# A nanobody against a Cro/C1-type helix-turn-helix domain

Let's begin with an isoleucine. It sits in a helix of our target, a Cro/C1-type HTH DNA-binding domain protein, and offers a binder both a greasy side chain and a backbone to hydrogen-bond with. Every binding effect we discuss is inferred by computation, as is every structure, and none has been observed.

Here is the target: MYHVDVNKLNGKIAERNTTKEALADAIGINRSTFYRRLKTSTLTIRDIHGICKELSLTANEAVEIFLAA

And here is the starting nanobody: QVQLVESGGGLVQAGGSLRLSCAASGRTFNFDVMGWFRQAQGKEREFVATIVWLIGLTYYTNSVKGRFTISRDDATNTVYLQMNSLKPEDTAIYYCAANGGDVSIQIFKESVYHYWGQGTQVTVSS

Computed backbone of the complex, before any changes:
Amino acid sequence: MYHVDVNKLNGKIAERNTTKEALADAIGINRSTFYRRLKTSTLTIRDIHGICKELSLTANEAVEIFLAA
Amino acid sequence: QVQLVESGGGLVQAGGSLRLSCAASGRTFNFDVMGWFRQAQGKEREFVATIVWLIGLTYYTNSVKGRFTISRDDATNTVYLQMNSLKPEDTAIYYCAANGGDVSIQIFKESVYHYWGQGTQVTVSS
Repeated sequence: MYHVDVNKLNGKIAERNTTKEALADAIGINRSTFYRRLKTSTLTIRDIHGICKELSLTANEAVEIFLAA
Repeated sequence: QVQLVESGGGLVQAGGSLRLSCAASGRTFNFDVMGWFRQAQGKEREFVATIVWLIGLTYYTNSVKGRFTISRDDATNTVYLQMNSLKPEDTAIYYCAANGGDVSIQIFKESVYHYWGQGTQVTVSS
């Protein structure tokens, strides 16, 4: 099972001067749902597409963050 | 109604190539993820490769990296699997699988894919 690399995700959020709360709002999901999906590694493809657009992630960065071993 | 249809399977000598295609029949749904699984006789079905449209991500099982290439035609929602340098151990039934975006990013798991084809046989002779 792959996991979210929270440290790398937090790094990208900081680079963009934003927060997890603002990110959840921007991609249109409830904040508590977003935190739960991060914790349980249950983000959907749609969630990750929205995150990638908001944080301007490349496909390689998305793999490193969301499909970490 | 949506049905996935694989094509391009067959018999090939080791070292050879085949190109598999997978297309939706009837009116096309826009899938967010499409991929390939395979099942050799007597084994569990295993992940081969997948492509995620929205992210531009391709992902391969280790045993096919460098030999197989997954690609897509955005206009037709058709996915291809180019299989080069084929080995006898690639012999299997190859299944196309797909889903929308409201599923987990754990794209190597069968549970991510709601739509499945009936499979196409690939046989690689030594």

Numbering runs sequentially along each chain, without an antibody scheme. Our isoleucine is the target's Ile45. The binder's Val33 in CDR1 and Ile105 in CDR3 rest against it, while Gly101 and Val103 bond to its backbone. CDR2 covers the target's Ile48, His49, Val63 and Leu67, and both CDR2 and CDR3 reach Tyr2 near the N-terminus.

Every swap is in the binder, and each variant is compared with the baseline, the best design so far.

## CDR1 and the CDR3 loop

We start with Asp32→Ser, Ile107→Pro and Phe108→Leu together, and the variant ranks worse. Asp32 and Ile107 only graze the target, whereas Phe108 lies against its Tyr2. The new complex cannot be modelled reliably. Proline may distort CDR3, but we cannot single out any swap.

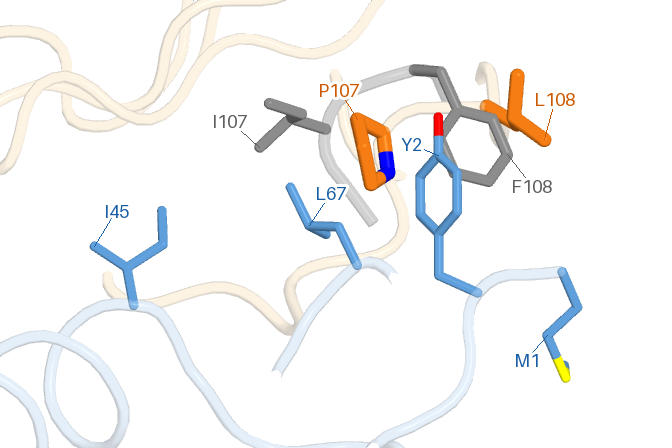
Ile107→Pro and Phe108→Leu near the target's Tyr2, Ile45 and Leu67, with old side chains gray, new ones orange and target residues blue. Dashes in these pictures mark polar contacts in a single prediction; only those that persist from model to model count as bonds in the text.

Ile105→Leu is expected to reduce affinity. The isoleucine nestles among the target's Ile45, Ile48 and Leu67 and makes a backbone hydrogen bond to Leu43. With leucine, the binder's placement is uncertain, so we have no trustworthy contacts to explain the result.

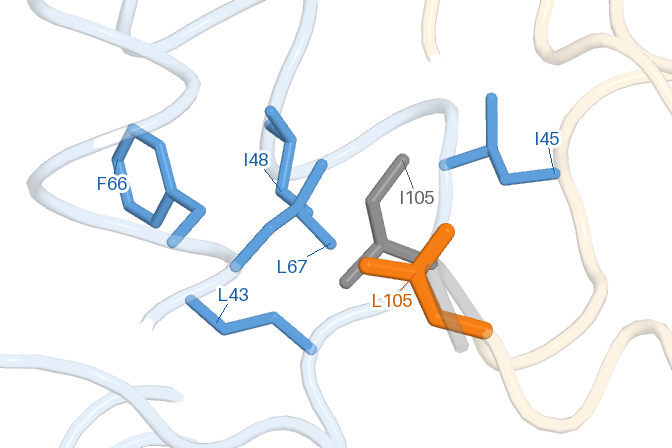
Ile105→Leu among the target's Leu43, Ile45, Ile48 and Leu67.

## CDR2 and the helical face

For Leu57→Ile, the predicted effect is positive. Leucine touches the target's Val63 and Leu67, and isoleucine in this model keeps only Val63, so the contacts don't account for the gain. Branching nearer the backbone may suit the local shape. Ile57 joins the baseline.

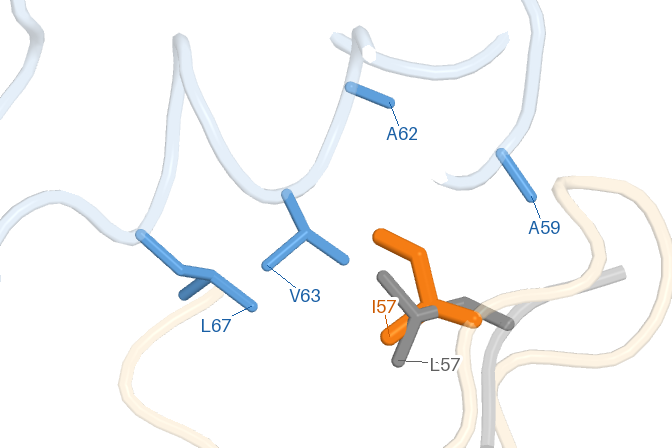
Leu57→Ile beside the target's Val63 and Leu67.

Next come Val52→Ile, Tyr59→Gln and Phe108→Val, which together are expected to enhance affinity. Binder position 52 stays against the target's Ile45, and position 108 against Tyr2. Gln59 keeps a hydrogen bond to Tyr2 but leans on Leu67, where the old tyrosine leaned on Tyr2 itself. The binder's Val103 also settles onto Ile45. Trimming two aromatic rings may allow a closer fit, though the credit belongs to the group. All three swaps enter the baseline.

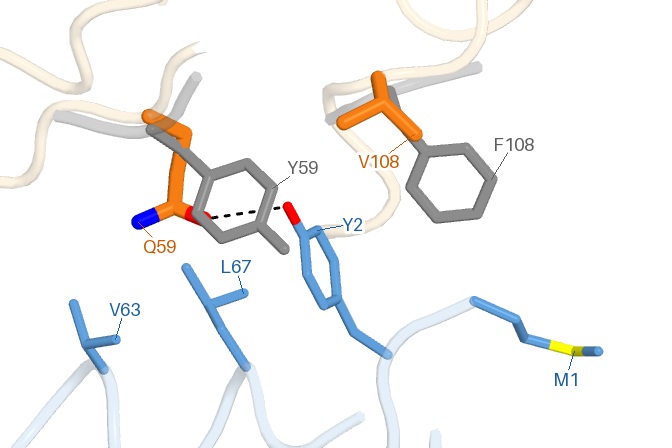
Tyr59→Gln and Phe108→Val near the target's Tyr2, Val63 and Leu67.

Ile55→Gly ranks far worse. The isoleucine covers the target's Ile48 and His49, while glycine merely brushes Ala59. The binder's Ile52 picks up His49, and its Ile57 shifts from Val63 and Leu67 to Ala59. Losing the side chain probably both uncovers the helix and loosens CDR2.

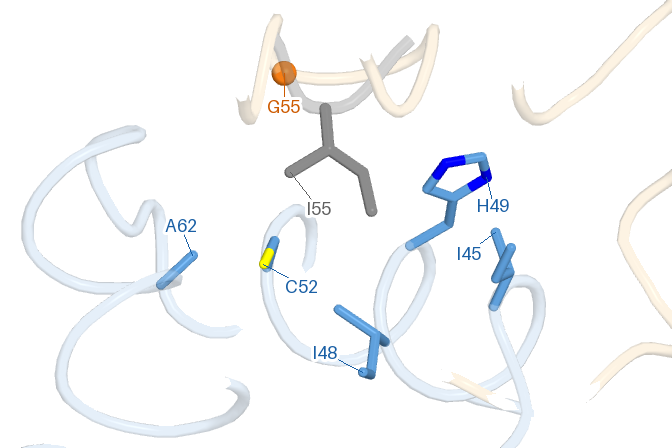
Ile55→Gly by the target's Ile48, His49 and Cys52.

## CDR3 along target residues 42 to 46

The combination of Asp102→Glu, Ser104→Thr and Ile107→Leu is predicted to be very harmful. Glutamate preserves the salt bridge to the target's Arg46, Thr104 meets Thr42, and position 107 remains peripheral. But the binder's Gln106 and Val108 lose their nonpolar contact with Tyr2, and Gln59 leaves Leu67. Whichever swap is responsible, keeping the salt bridge is not enough.

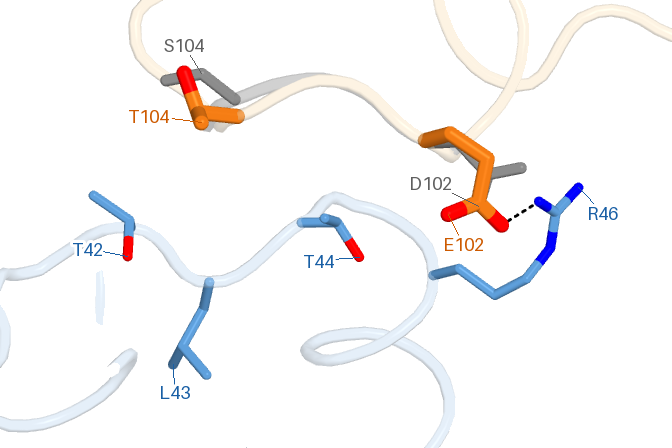
Asp102→Glu and Ser104→Thr alongside the target's Thr42, Thr44 and Arg46.

Now we return to Ile105→Leu, and on this baseline it ranks better. Leucine keeps the target's Ile45, Ile48 and Leu67 and extends to Leu43 and Thr44, suggesting that it fills this largely hydrophobic hollow more fully. Remember that the same swap ranked worse in the starting design: its value apparently depends on the surrounding binder residues. We keep Leu105.

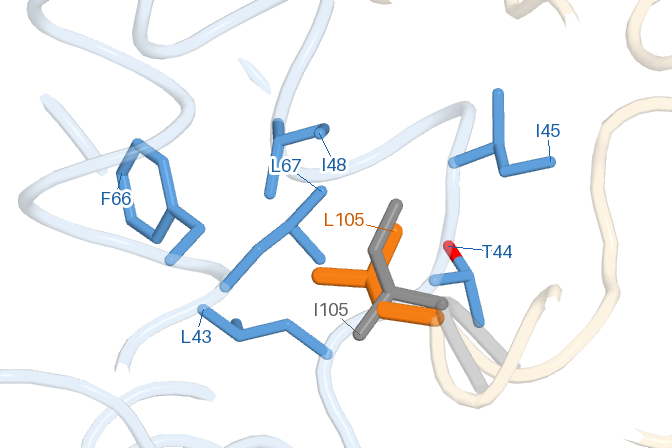
Ile105→Leu with the target's Leu43, Thr44, Ile45, Ile48 and Leu67.

## Around Ala59, Ile45 and Tyr2

The predicted effect of Gly56→Phe in CDR2 is negative. Like glycine, the ring only skims the target's Ala59. Small shifts follow, with the binder's Ile55 gaining Cys52 and Ile57 losing Ala62. The added bulk finds little to cover, and the loop may need glycine's backbone freedom.

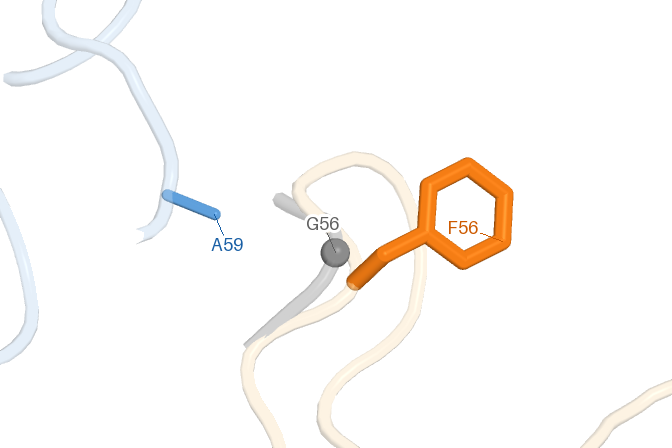
Gly56→Phe next to the target's Ala59.

Gln59→Asp is expected to reduce affinity sharply. The hydrogen bond to the target's Tyr2 survives, but the contact with Leu67 goes. Aspartate is shorter, and its charge is plausibly costly beside a hydrophobic patch.

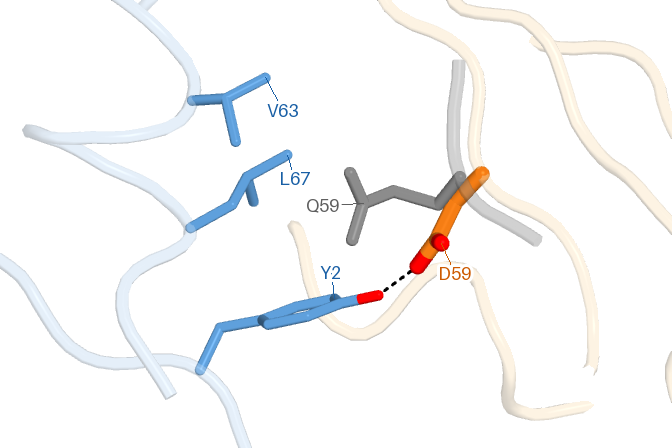
Gln59→Asp near the target's Tyr2 and Leu67.

Over in CDR1, Val33→Gly ranks much worse. Valine sits against the target's Ile45, and glycine makes no lasting contact at all. The binder's Gln106 also loses its close fit against Tyr2. This small side chain may therefore both shield Ile45 and support CDR3.

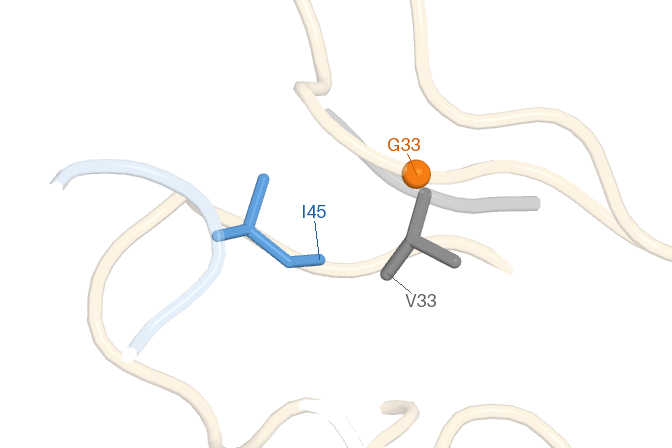
Val33→Gly facing the target's Ile45.

Val108→Ile is predicted to be harmless, ranking about level with the baseline. Either side chain rests on the target's Tyr2, so the extra carbon seems to add little, although the binder's Ile55 gains Cys52. Valine stays.

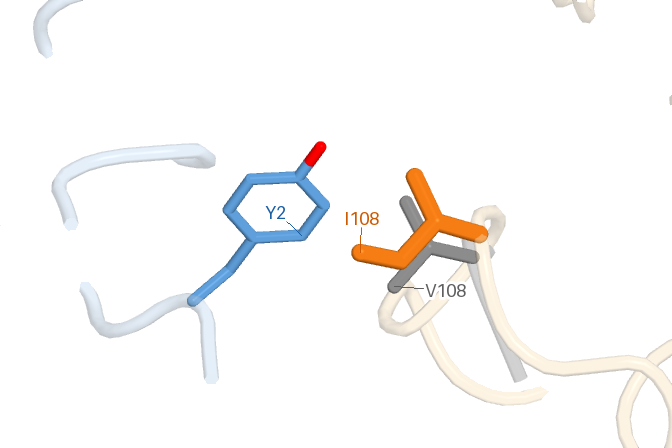
Val108→Ile against the target's Tyr2.

With Gln59→Phe, the predicted effect is strongly negative. The ring touches the target's Tyr2 and Leu67 but cannot make the hydrogen bond, and the binder's Gln106 slips off the tyrosine. Set this beside aspartate, and position 59 appears to need both a hydrogen bond and nonpolar contact. Glutamine supplies both, as did the original tyrosine.

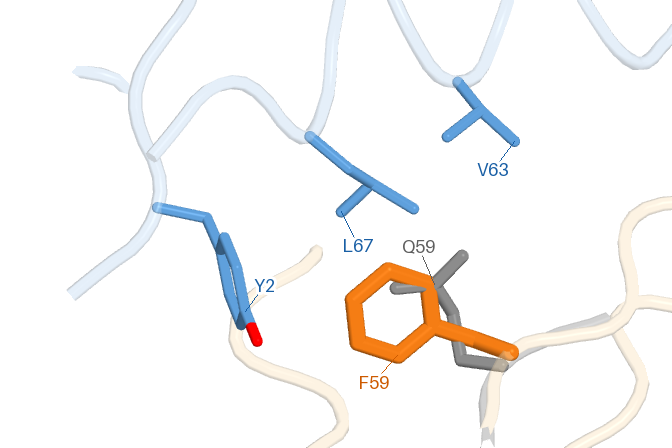
Gln59→Phe near the target's Tyr2, Val63 and Leu67.

Gln106→Ala is expected to reduce affinity greatly. Glutamine lies along the target's Met1 and Tyr2 and hydrogen-bonds to the Tyr2 backbone. Alanine holds on to neither, and the binder's Gln59 loses Leu67 as well. That suggests the long polar side chain tethers the target's N-terminus.

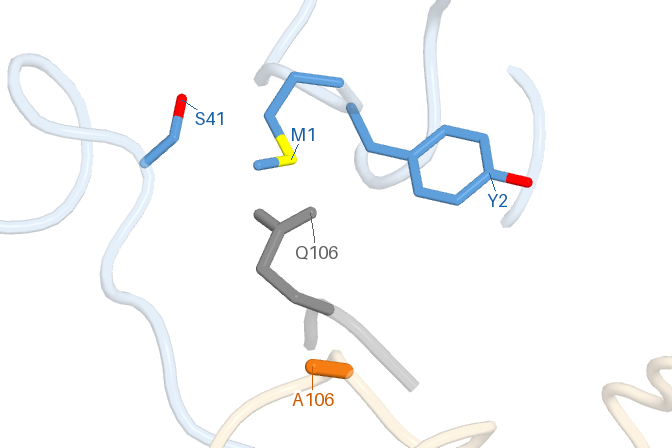
Gln106→Ala by the target's Met1, Tyr2 and Ser41.

## Across the CDRs

Taken together, Asp32→Thr, Ile55→Thr and Gln106→Tyr rank far worse. Thr32 gains the target's Ile45, while Thr55 keeps His49 but gives up Ile48. Tyr106 spreads over Tyr2, Ser41 to Leu43, Phe66 and Leu67, and its hydrogen bond goes to the Phe66 backbone in place of Tyr2. Other bonds form, but those from the binder's Gln59 to Tyr2 and Gly101 to Ile45 disappear. The new contacts apparently fail to repay the losses, though we cannot divide the blame.

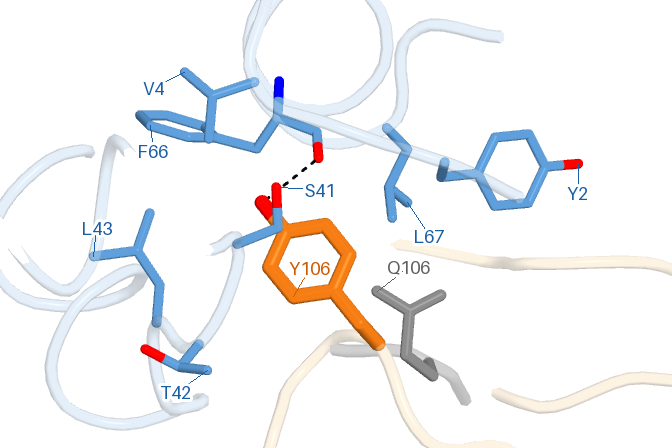
Gln106→Tyr amid the target's Tyr2, Ser41, Thr42, Leu43, Phe66 and Leu67.

Asp102→Thr is predicted to be severely harmful. The salt bridge to the target's Arg46 vanishes, and neutral threonine only grazes Thr44. Next door, the binder's Gly101 loses its backbone bonds to Ile45 and Arg46. The charge pair likely helps hold this stretch of CDR3 in register.

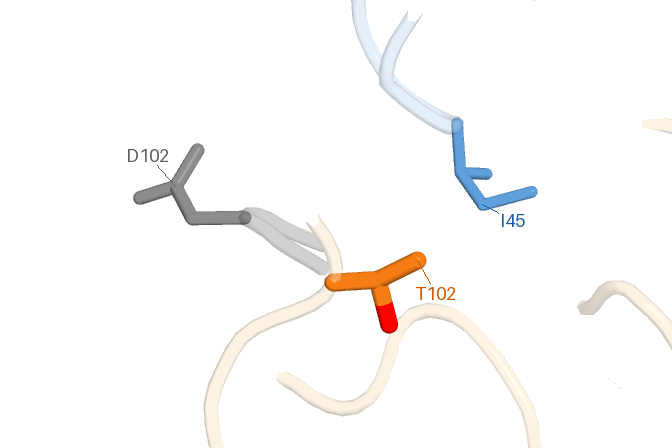
Asp102→Thr near the target's Ile45, with the old binder laid onto the new pose.

Ile57→Met ranks worse. In this baseline, isoleucine touches the target's Ala62, Val63 and Leu67, and methionine keeps them all while adding Ile48. The contacts alone don't explain the drop. Since isoleucine also outranked leucine here, a compact, less flexible side chain may matter more than reach.

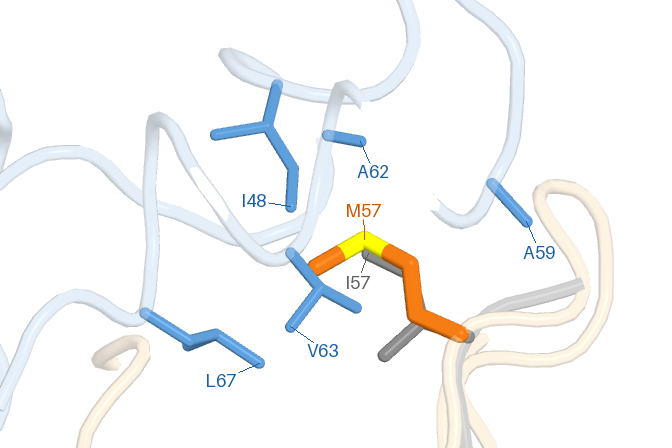
Ile57→Met among the target's Ile48, Ala62, Val63 and Leu67.

## What the target wants

Our best design carries Val52→Ile, Leu57→Ile, Tyr59→Gln, Ile105→Leu and Phe108→Val. It ranks far better than the start, and its interface is predicted with confidence.

Its sequence is: QVQLVESGGGLVQAGGSLRLSCAASGRTFNFDVMGWFRQAQGKEREFVATIIWLIGITQYTNSVKGRFTISRDDATNTVYLQMNSLKPEDTAIYYCAANGGDVSLQIVKESVYHYWGQGTQVTVSS

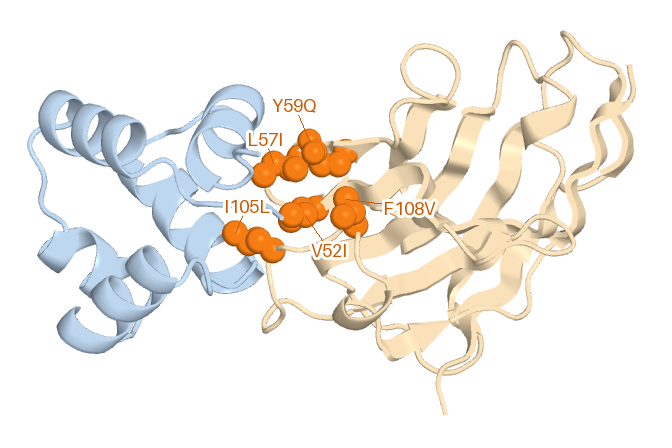
The final complex, with the target pale blue, the binder pale orange and side chains that differ from the start as orange spheres.

So what do the predictions favor? First, aliphatic cover for the target's Ile45, Ile48, His49, Val63 and Leu67. The binder provides it through Val33, Ile52, Leu54, Ile55, Ile57, Val103 and, in this setting, Leu105. Second, an aspartate at binder position 102 facing Arg46, flanked by the backbone bonds of Gly101 and Val103. Third, long, neutral hydrogen-bonding side chains around the target's Tyr2, namely Gln59 and Gln106, with valine or isoleucine at 108.

The predictions disfavor glycine at binder positions 33 and 55, a bulky ring at 56, methionine at 57, aspartate or phenylalanine at 59, loss of the charge at 102 and truncation at 106. They favor a close fit with these polar anchors intact over simply touching more of the target.